A binder for this site on the DUF3168 domain-containing protein from Rhodococcus faces a mixed chemical problem. Aromatic and aliphatic side chains are spread over strands, loops and helices, with polar and charged groups among them. Covering nonpolar surface releases water favorably, but burying a polar group without a partner costs energy.

Target sequence: MNITQATAKVVATLEGSGLRVQGWAERKVVPPVAIVVPAQPFLDSEGDTTFEHPFVLHYLVQLVAGRGTGDTVQRALEDDITAAVLALTDVGMSVDDVQYPLIGTEDDSPTIGAQIEASVTINLKEDV

Starting binder, a helical miniprotein of 66 residues: SRDEEKKEFFIELYEFFRAGYLFENGLDTPDSEIIDAFENVMKELLKGHEEDEKLFELFIEELKNV

Structure prediction before any mutation:
Amino acid sequence: MNITQATAKVVATLEGSGLRVQGWAERKVVPPVAIVVPAQPFLDSEGDTTFEHPFVLHYLVQLVAGRGTGDTVQRALEDDITAAVLALTDVGMSVDDVQYPLIGTEDDSPTIGAQIEASVTINLKEDV
Amino acid sequence: SRDEEKKEFFIELYEFFRAGYLFENGLDTPDSEIIDAFENVMKELLKGHEEDEKLFELFIEELKNV
């Protein structure tokens, strides 16, 4: 499995959990939405960085809640977090961290969200 | 060939790194800054693997000359 396939798998997994996924470079974010972006640091190895060993790719999954009442918005986001974490782990990905709630601002409006750190092991030798 | 597979993987790693770097630092980040940062990360990751280091050096020089 290459990097493009790994990213597509992350996106498809999140869509299968019921989330709408949007590209990270899009000019307008349309909540409720998930955005998949490479993390920093983006890559790990097991101390020997060669193509004979697995690589670990790191992703950030940014969840941005829709509009609504506080309780309704919070419950919907909590359900989305749970569904995403379960879906990612069900396909064999690691969930390394979950941050919730994250309070931010989008176009001068307050937003609530979450961030899931996920990782995918790839091995070029097995996938070639 | 195995070398072509590794070069294709370097391309994918670069695009992956670039996406994350742009997200962190802004879409107006100059390519020269991104390439330098990528080179530093990859040199550390490939340290001690002479054949892969040489192949990466060819890749990165080609990338710098675009």
């Amino acid at each position: 499995m290459n990097i493009t396939q790994a990213t597509a798998k992350v996106v498809a997994t999140l869509e299968g959990s019921g989330l709408r996924v949007q590209g990270w470079a899009e000019r307008k974010v349309v909540p409720p939405v998930a955005i998949v972006v490479p993390a920093q640091p983006f890559l790990d190895s097991e101390g020997d960085t060669t193509f004979e060993h697995p690589f670990v790719l790191h992703y950030l999954v940014q969840l941005v809640a829709g509009r609504g009442t506080g309780d309704t918005v919070q419950r919907a986001l909590e359900d989305d977090i749970t569904a995403a974490v379960l879906a990612l782990t069900d396909v064999g990905m690691s969930v390394d961290d979950v941050q919730y709630p994250l309070i931010g601002t989008e176009d001068d409006s307050p937003t609530i969200g979450a961030q899931i750190e996920a990782s995918v092991t790839i091995n070029l030798k097995e996938d070639v | 060939s195995r070398d072509e597979e590794k070069k294709e993987f370097f391309i994918e790693l670069y695009e992956f790194f670039r996406a994350g770097y742009l997200f962190e630092n802004g879409l107006d980040t100059p390519d020269s800054e991104i390439i330098d940062a990528f080179e530093n990360v990859m040199k550390e990751l490939l340290k001690g693997h002479e054949e892969d280091e040489k192949l990466f050096e060819l890749f990165i020089e080609e990338l710098k000359n675009v």

All structures and outcomes here are computed predictions, not laboratory measurements. Each mutation is made in the binder and judged against the parent sequence, meaning the best design so far.

## Variant 1: F16→M

Could F16→M, in helix 1, weaken the interaction with the target?

Result: Yes, it likely does, so the parent sequence stands. Binder F16 sits among target I3, P38, F42, L57 and Y59, whereas the methionine variant cannot be placed reliably. A flexible chain probably fills this hydrophobic pocket less well than a broad ring.

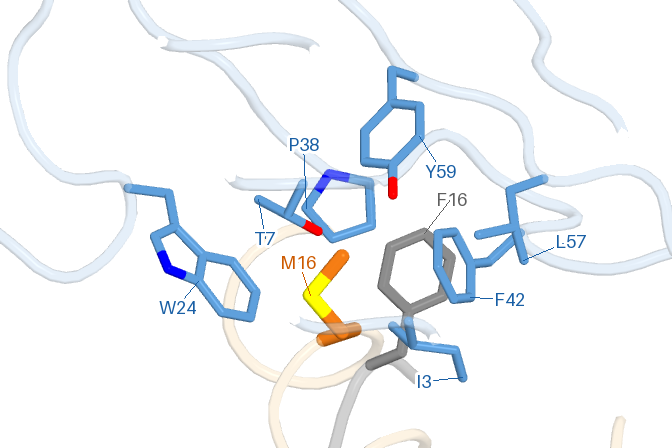
F16→M beside target I3, P38, F42, L57 and Y59, with the old side chain gray, the new one orange and target residues blue. These views use one predicted model apiece and draw its polar contacts as dashes; the discussion ignores those that don't recur across predictions.

## Variant 2: L45→M

What does L45→M, in helix 2, do to affinity for the target?

Result: Predicted affinity stays about the same, and the mutation is not kept. Binder L45 touches target L43 and T49, with a backbone hydrogen bond to the latter. Methionine retains only the L43 contact, suggesting that the link to T49 is dispensable.

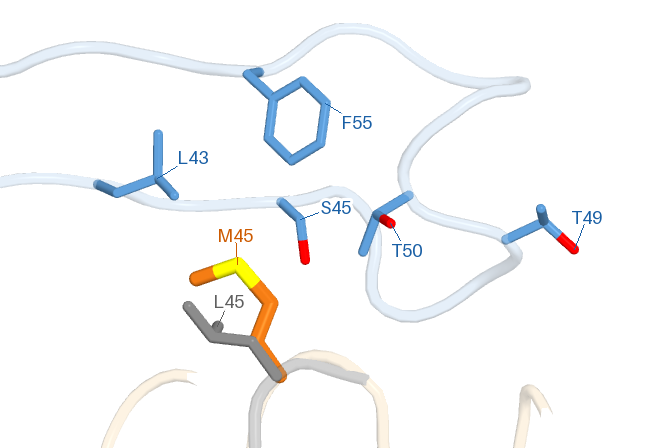
L45→M near target L43, T49 and F55.

## Variant 3: F38→H

After F38→H, in helix 2, does binding to the target go down?

Result: Yes, it is predicted to fall, and F38 stays. This binder ring rests against target F42; with histidine, the binding arrangement becomes uncertain. A smaller, more polar ring is plausibly a poorer partner for phenylalanine.

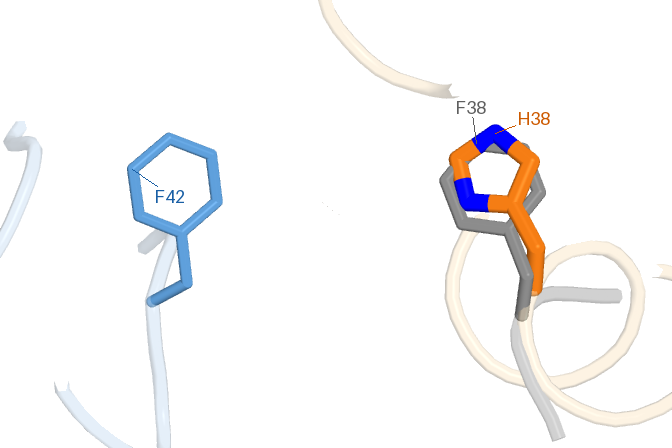
F38→H next to target F42.

## Variant 4: L46→S

Does L46→S, in helix 2, make the binder less effective?

Result: Yes, modelled binding is weaker, so leucine remains. Binder L46 only grazes target T49, yet the serine variant has no dependable placement. That contact explains little, although leucine may support the binder's own helical packing.

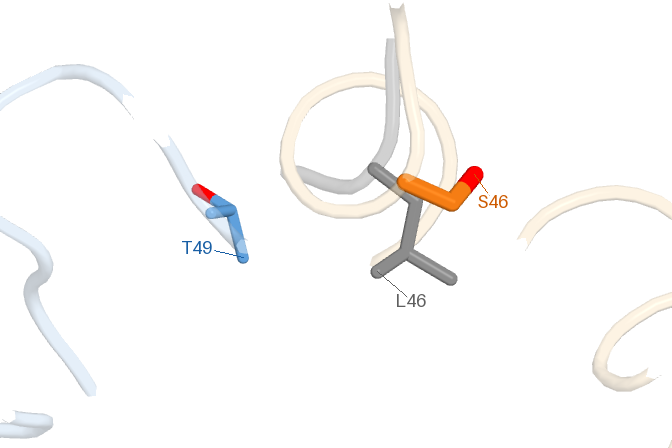
L46→S overlaid on the parent pose, near target T49.

## Variant 5: L27→Y

Could L27→Y, in the loop after helix 1, weaken the interaction?

Result: Yes, weaker binding is expected, and the mutation is dropped. Binder L27 lies against target W24, while the tyrosine variant gives no trustworthy complex. The longer, hydroxyl-tipped side chain may be hard to fit beside the tryptophan.

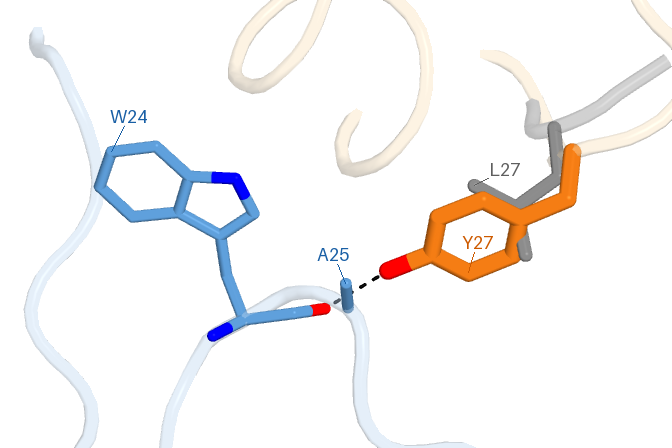
L27→Y beside target W24 and A25.

## Variant 6: L13→A

What does L13→A, in helix 1, do to affinity?

Result: It raises predicted affinity greatly, and this variant becomes the parent sequence. Binder L13 contacts target I3, F42 and L43, while alanine reaches only F42. Elsewhere, binder F9 and M42 gain contact with target L43 and binder E12 gains a hydrogen bond to target T4, though binder H49 loses its hydrogen bond to target D48.

Alanine favors helices and takes little room, so it may let its neighbors settle more snugly. A residue can touch the target extensively and still be too large for its place.

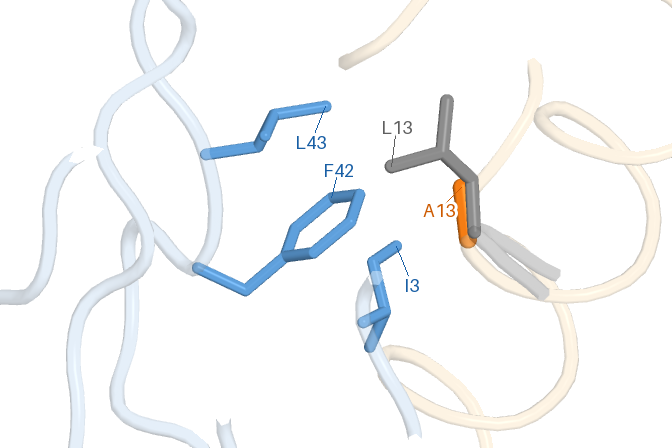
L13→A among target I3, F42 and L43.

## Variant 7: F9→V

Does binding decline after F9→V, in helix 1?

Result: Yes, predicted binding drops sharply, so F9 is retained. The binder's ring nestles among target I3, L43, F51, F55 and L124; with valine, no convincing arrangement emerges. Valine is probably too short to fill this nonpolar hollow.

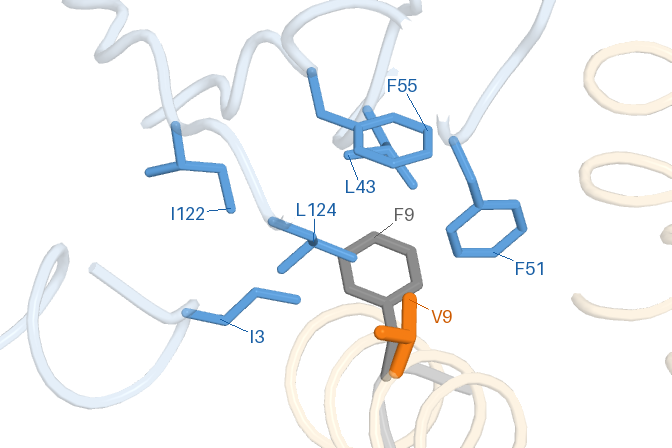
F9→V overlaid on the parent pose, among target I3, L43, F51, F55 and L124.

## Variant 8: E12→D

Does E12→D, in helix 1, render the binder less effective?

Result: Yes, far less effective by prediction, and glutamate stays. Binder E12 lies along target N2 and I3 and hydrogen-bonds to T4, whereas the variant's placement is unresolved. Aspartate keeps the charge but is one methylene shorter, which suggests that reach matters.

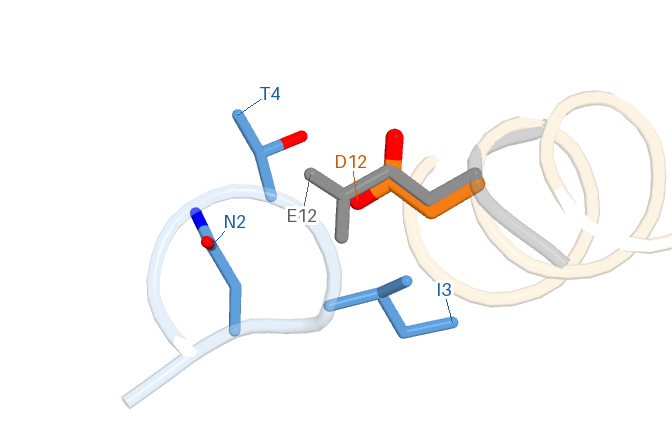
E12→D overlaid on the parent pose, beside target N2, I3 and T4.

## Variant 9: F9→Y

Could F9→Y loosen the binder's hold on the target?

Result: Yes, a large loss is predicted, and the parent sequence is unchanged. Binder F9 is surrounded by target I3, L43, F51, F55 and L124, but the tyrosine variant cannot be positioned with confidence. Its hydroxyl may crowd the hollow or be buried without a partner. Together with valine, this points to a need for both matching size and nonpolar character.

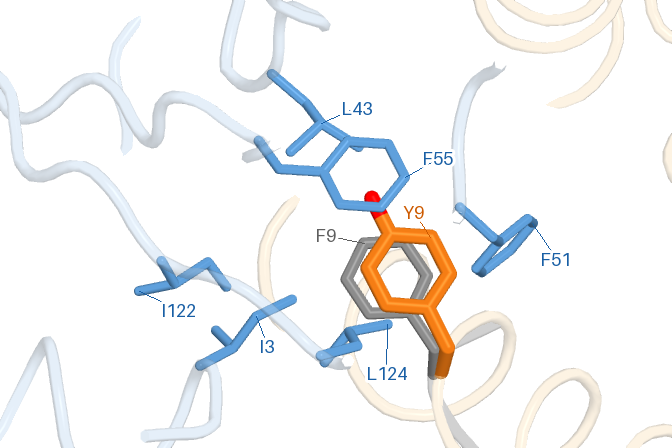
F9→Y overlaid on the parent pose, among target I3, L43, F51, F55 and L124.

## Variant 10: L46→M

How does L46→M affect affinity?

Result: It greatly reduces computed affinity and is discarded. In this parent sequence, binder L46 just brushes target F51, and methionine leaves the complex in doubt. So light a contact does not explain the loss; both serine and methionine may disturb packing that depends on leucine's shape.

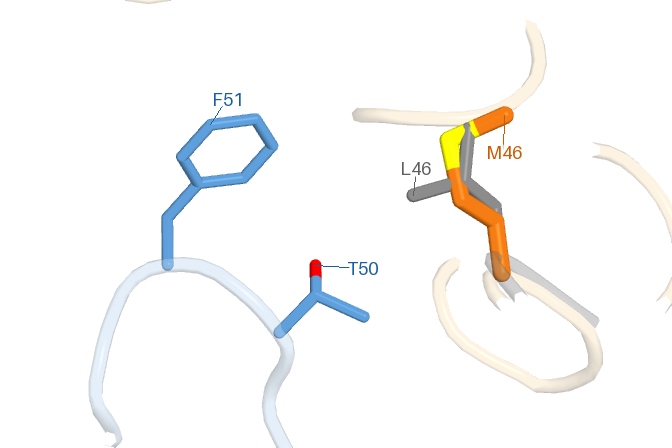
L46→M overlaid on the parent pose, near target T50 and F51.

## Variant 11: L45→I

After L45→I, does binding go down?

Result: No, it is predicted to go up, and the mutation joins L13→A in the parent sequence. Binder L45 contacts target L43 and D44, while isoleucine keeps only L43. Farther away, binder R2 gains a hydrogen bond to the backbone of target L124 and a contact with E126. Since methionine brings no gain in the earlier parent sequence, isoleucine's branching near the backbone may be what adjusts the fit.

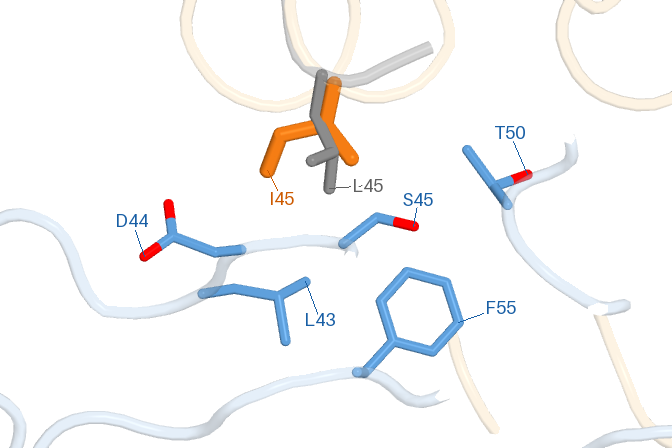
L45→I near target L43, D44 and F55.

## Variant 12: Y21→L

Does Y21→L, in helix 1, leave the binder less effective?

Result: Yes, predicted binding is weaker, so tyrosine is kept. Binder Y21 makes glancing contact with target Q40, and leucine has no consistent target partner. Tyrosine may better suit this polar edge, but the contacts offer little explanation.

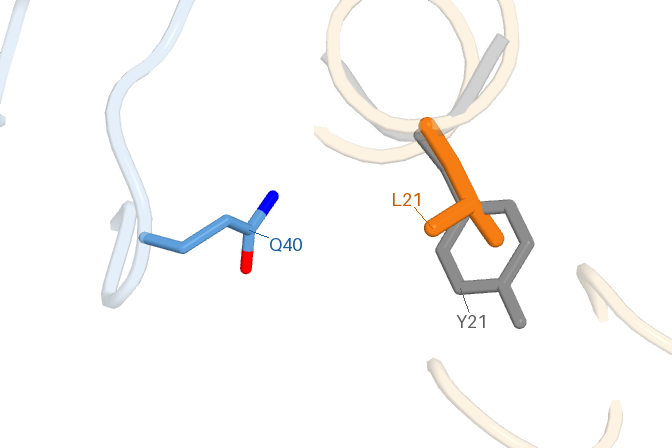
Y21→L near target Q40.

## Variant 13: R2→F

Could R2→F, at the start of helix 1, weaken the interaction?

Result: Yes, it is expected to weaken it severely, and arginine remains. Binder R2 hydrogen-bonds to the backbone of target F51 and L124, forms a salt bridge with E52 and touches E126. Phenylalanine instead leans on target F51 and K125, which apparently cannot make up for the lost polar bonds.

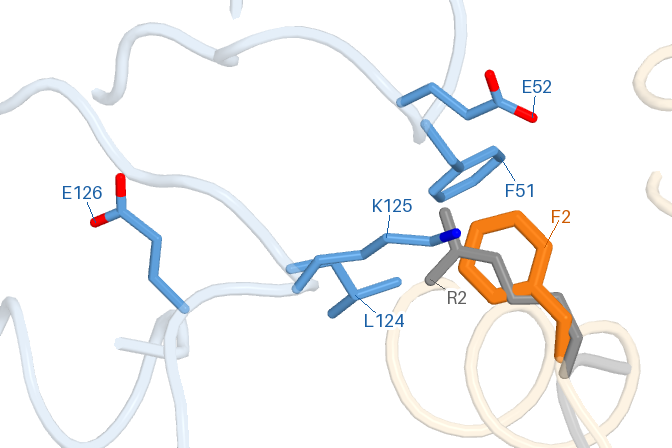
R2→F among target F51, E52, L124, K125 and E126.

## Variant 14: F16→N

What happens to affinity with F16→N?

Result: Modelled affinity falls steeply, and the mutation is rejected. Binder F16 occupies the pocket of target I3, P38, F42, L57 and Y59, while the asparagine variant finds no well-defined position. A small polar amide probably leaves space unfilled and is costly to remove from water.

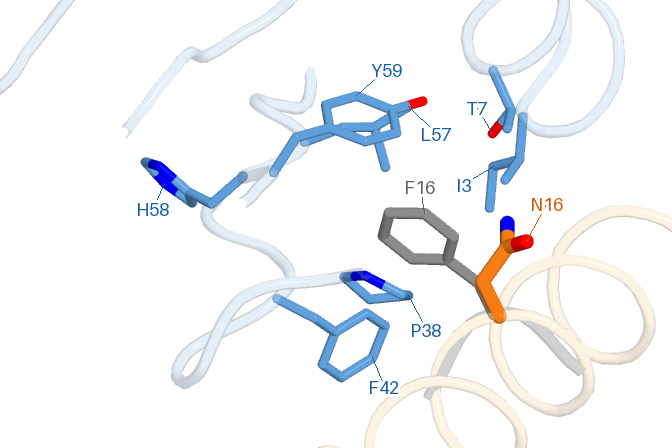
F16→N overlaid on the parent pose, among target I3, P38, F42, L57 and Y59.

## Variant 15: E12→S

Does binding fall after E12→S?

Result: Yes, by a large predicted margin, so E12 stays. This binder glutamate hydrogen-bonds to target N2, T4 and the backbone of I3; with serine, the complex is uncertain. Like aspartate, serine is polar but probably too short to reach the same partners.

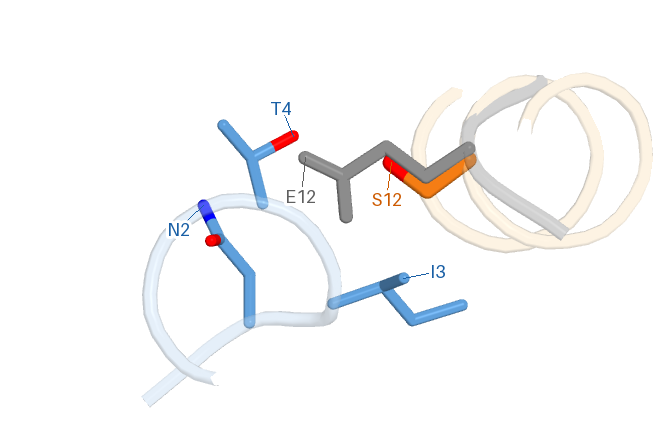
E12→S overlaid on the parent pose, beside target N2, I3 and T4.

## Variant 16: R2→K

Does R2→K make the binder less effective?

Result: Yes, computed binding is much weaker, and the parent sequence stands. Binder R2 engages target F51, E52, L124 and E126, but lysine holds no lasting contact. Positive charge alone seems insufficient: arginine's flat guanidinium group can donate hydrogen bonds across a wider span than lysine's amine.

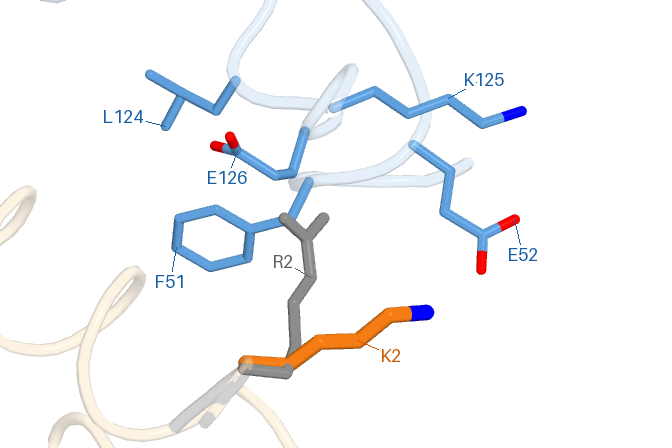
R2→K near target F51, E52, L124 and E126.

## Variant 17: F16→V

Could F16→V weaken the interaction with the target?

Result: Yes, a large weakening is predicted, and phenylalanine is retained. Valine still touches target I3, P38 and F42 but misses L57 and Y59. Binder F17 and Y21 gain contacts with target Q40, as does binder V41 with target L43. However, binder R2 loses its backbone bond to target L124 and its packing with E126, and binder F9 loses target L43. As with methionine and asparagine, the likely fault is a poorly filled pocket.

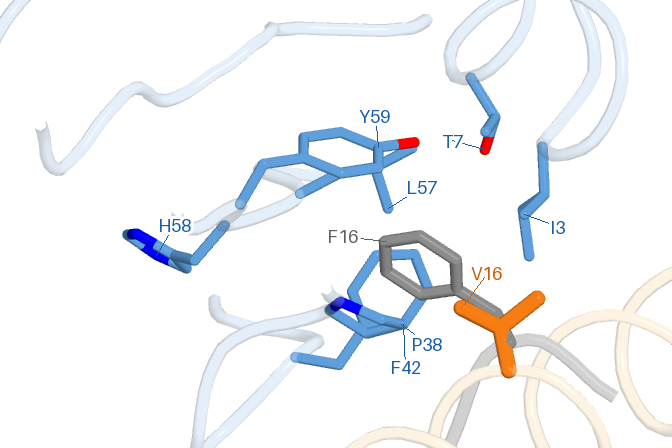
F16→V among target I3, P38, F42, L57 and Y59.

## Variant 18: E24→R

What does E24→R, in helix 1, do to affinity?

Result: It raises predicted affinity and is carried forward. Binder E24 has no persistent target contact, whereas arginine lies against target Q40 and hydrogen-bonds to it. Binder M42 loses contact with target F42. Arginine's length and hydrogen-bond donors plausibly account for the gain, though the charge reversal may also contribute.

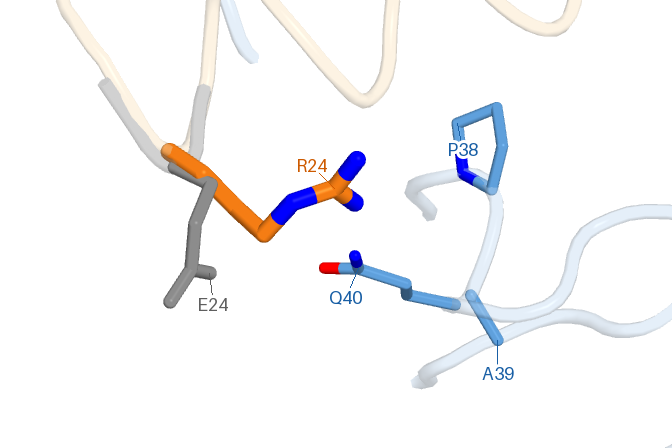
E24→R beside target P38, A39 and Q40.

## What this target wants

The best design combines L13→A, E24→R and L45→I. It is predicted to bind far better than the starting binder, with a confidently modelled interface.

Final sequence: SRDEEKKEFFIEAYEFFRAGYLFRNGLDTPDSEIIDAFENVMKEILKGHEEDEKLFELFIEELKNV

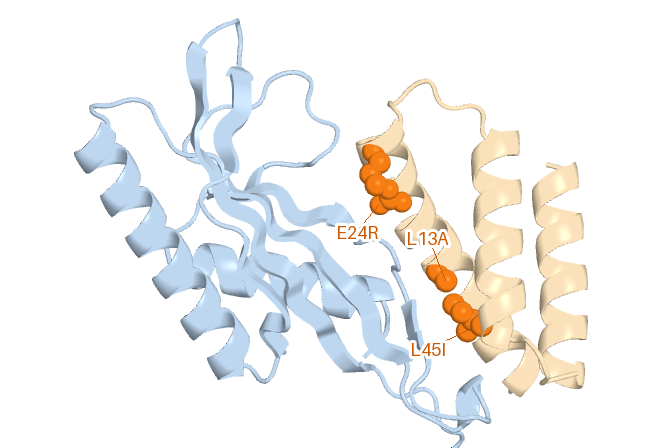
The final complex, with the target pale blue, the binder pale orange and the mutated side chains A13, R24 and I45 as orange spheres.

The predictions favor an interface carried mainly by helix 1, with phenylalanines at binder positions 9 and 16 filling hydrophobic pockets and a small alanine between them at 13. In helix 2, they favor phenylalanine at 38 against target F42 and isoleucine at 45 against target L43. In the binder's loop, leucine at 27 suits target W24.

Around this core, the predictions favor long polar side chains on the binder: arginine at 2 for target E52, E126 and nearby backbone, glutamate at 12 for target N2 through T4, and arginine at 24 for target Q40.

They argue against shrinking the binder's aromatic anchors or making them polar, restoring leucine's bulk at 13, and treating like charges as interchangeable at 2 or 12. They also favor keeping binder Y21 and L46, since a residue with little target contact is not necessarily free to change.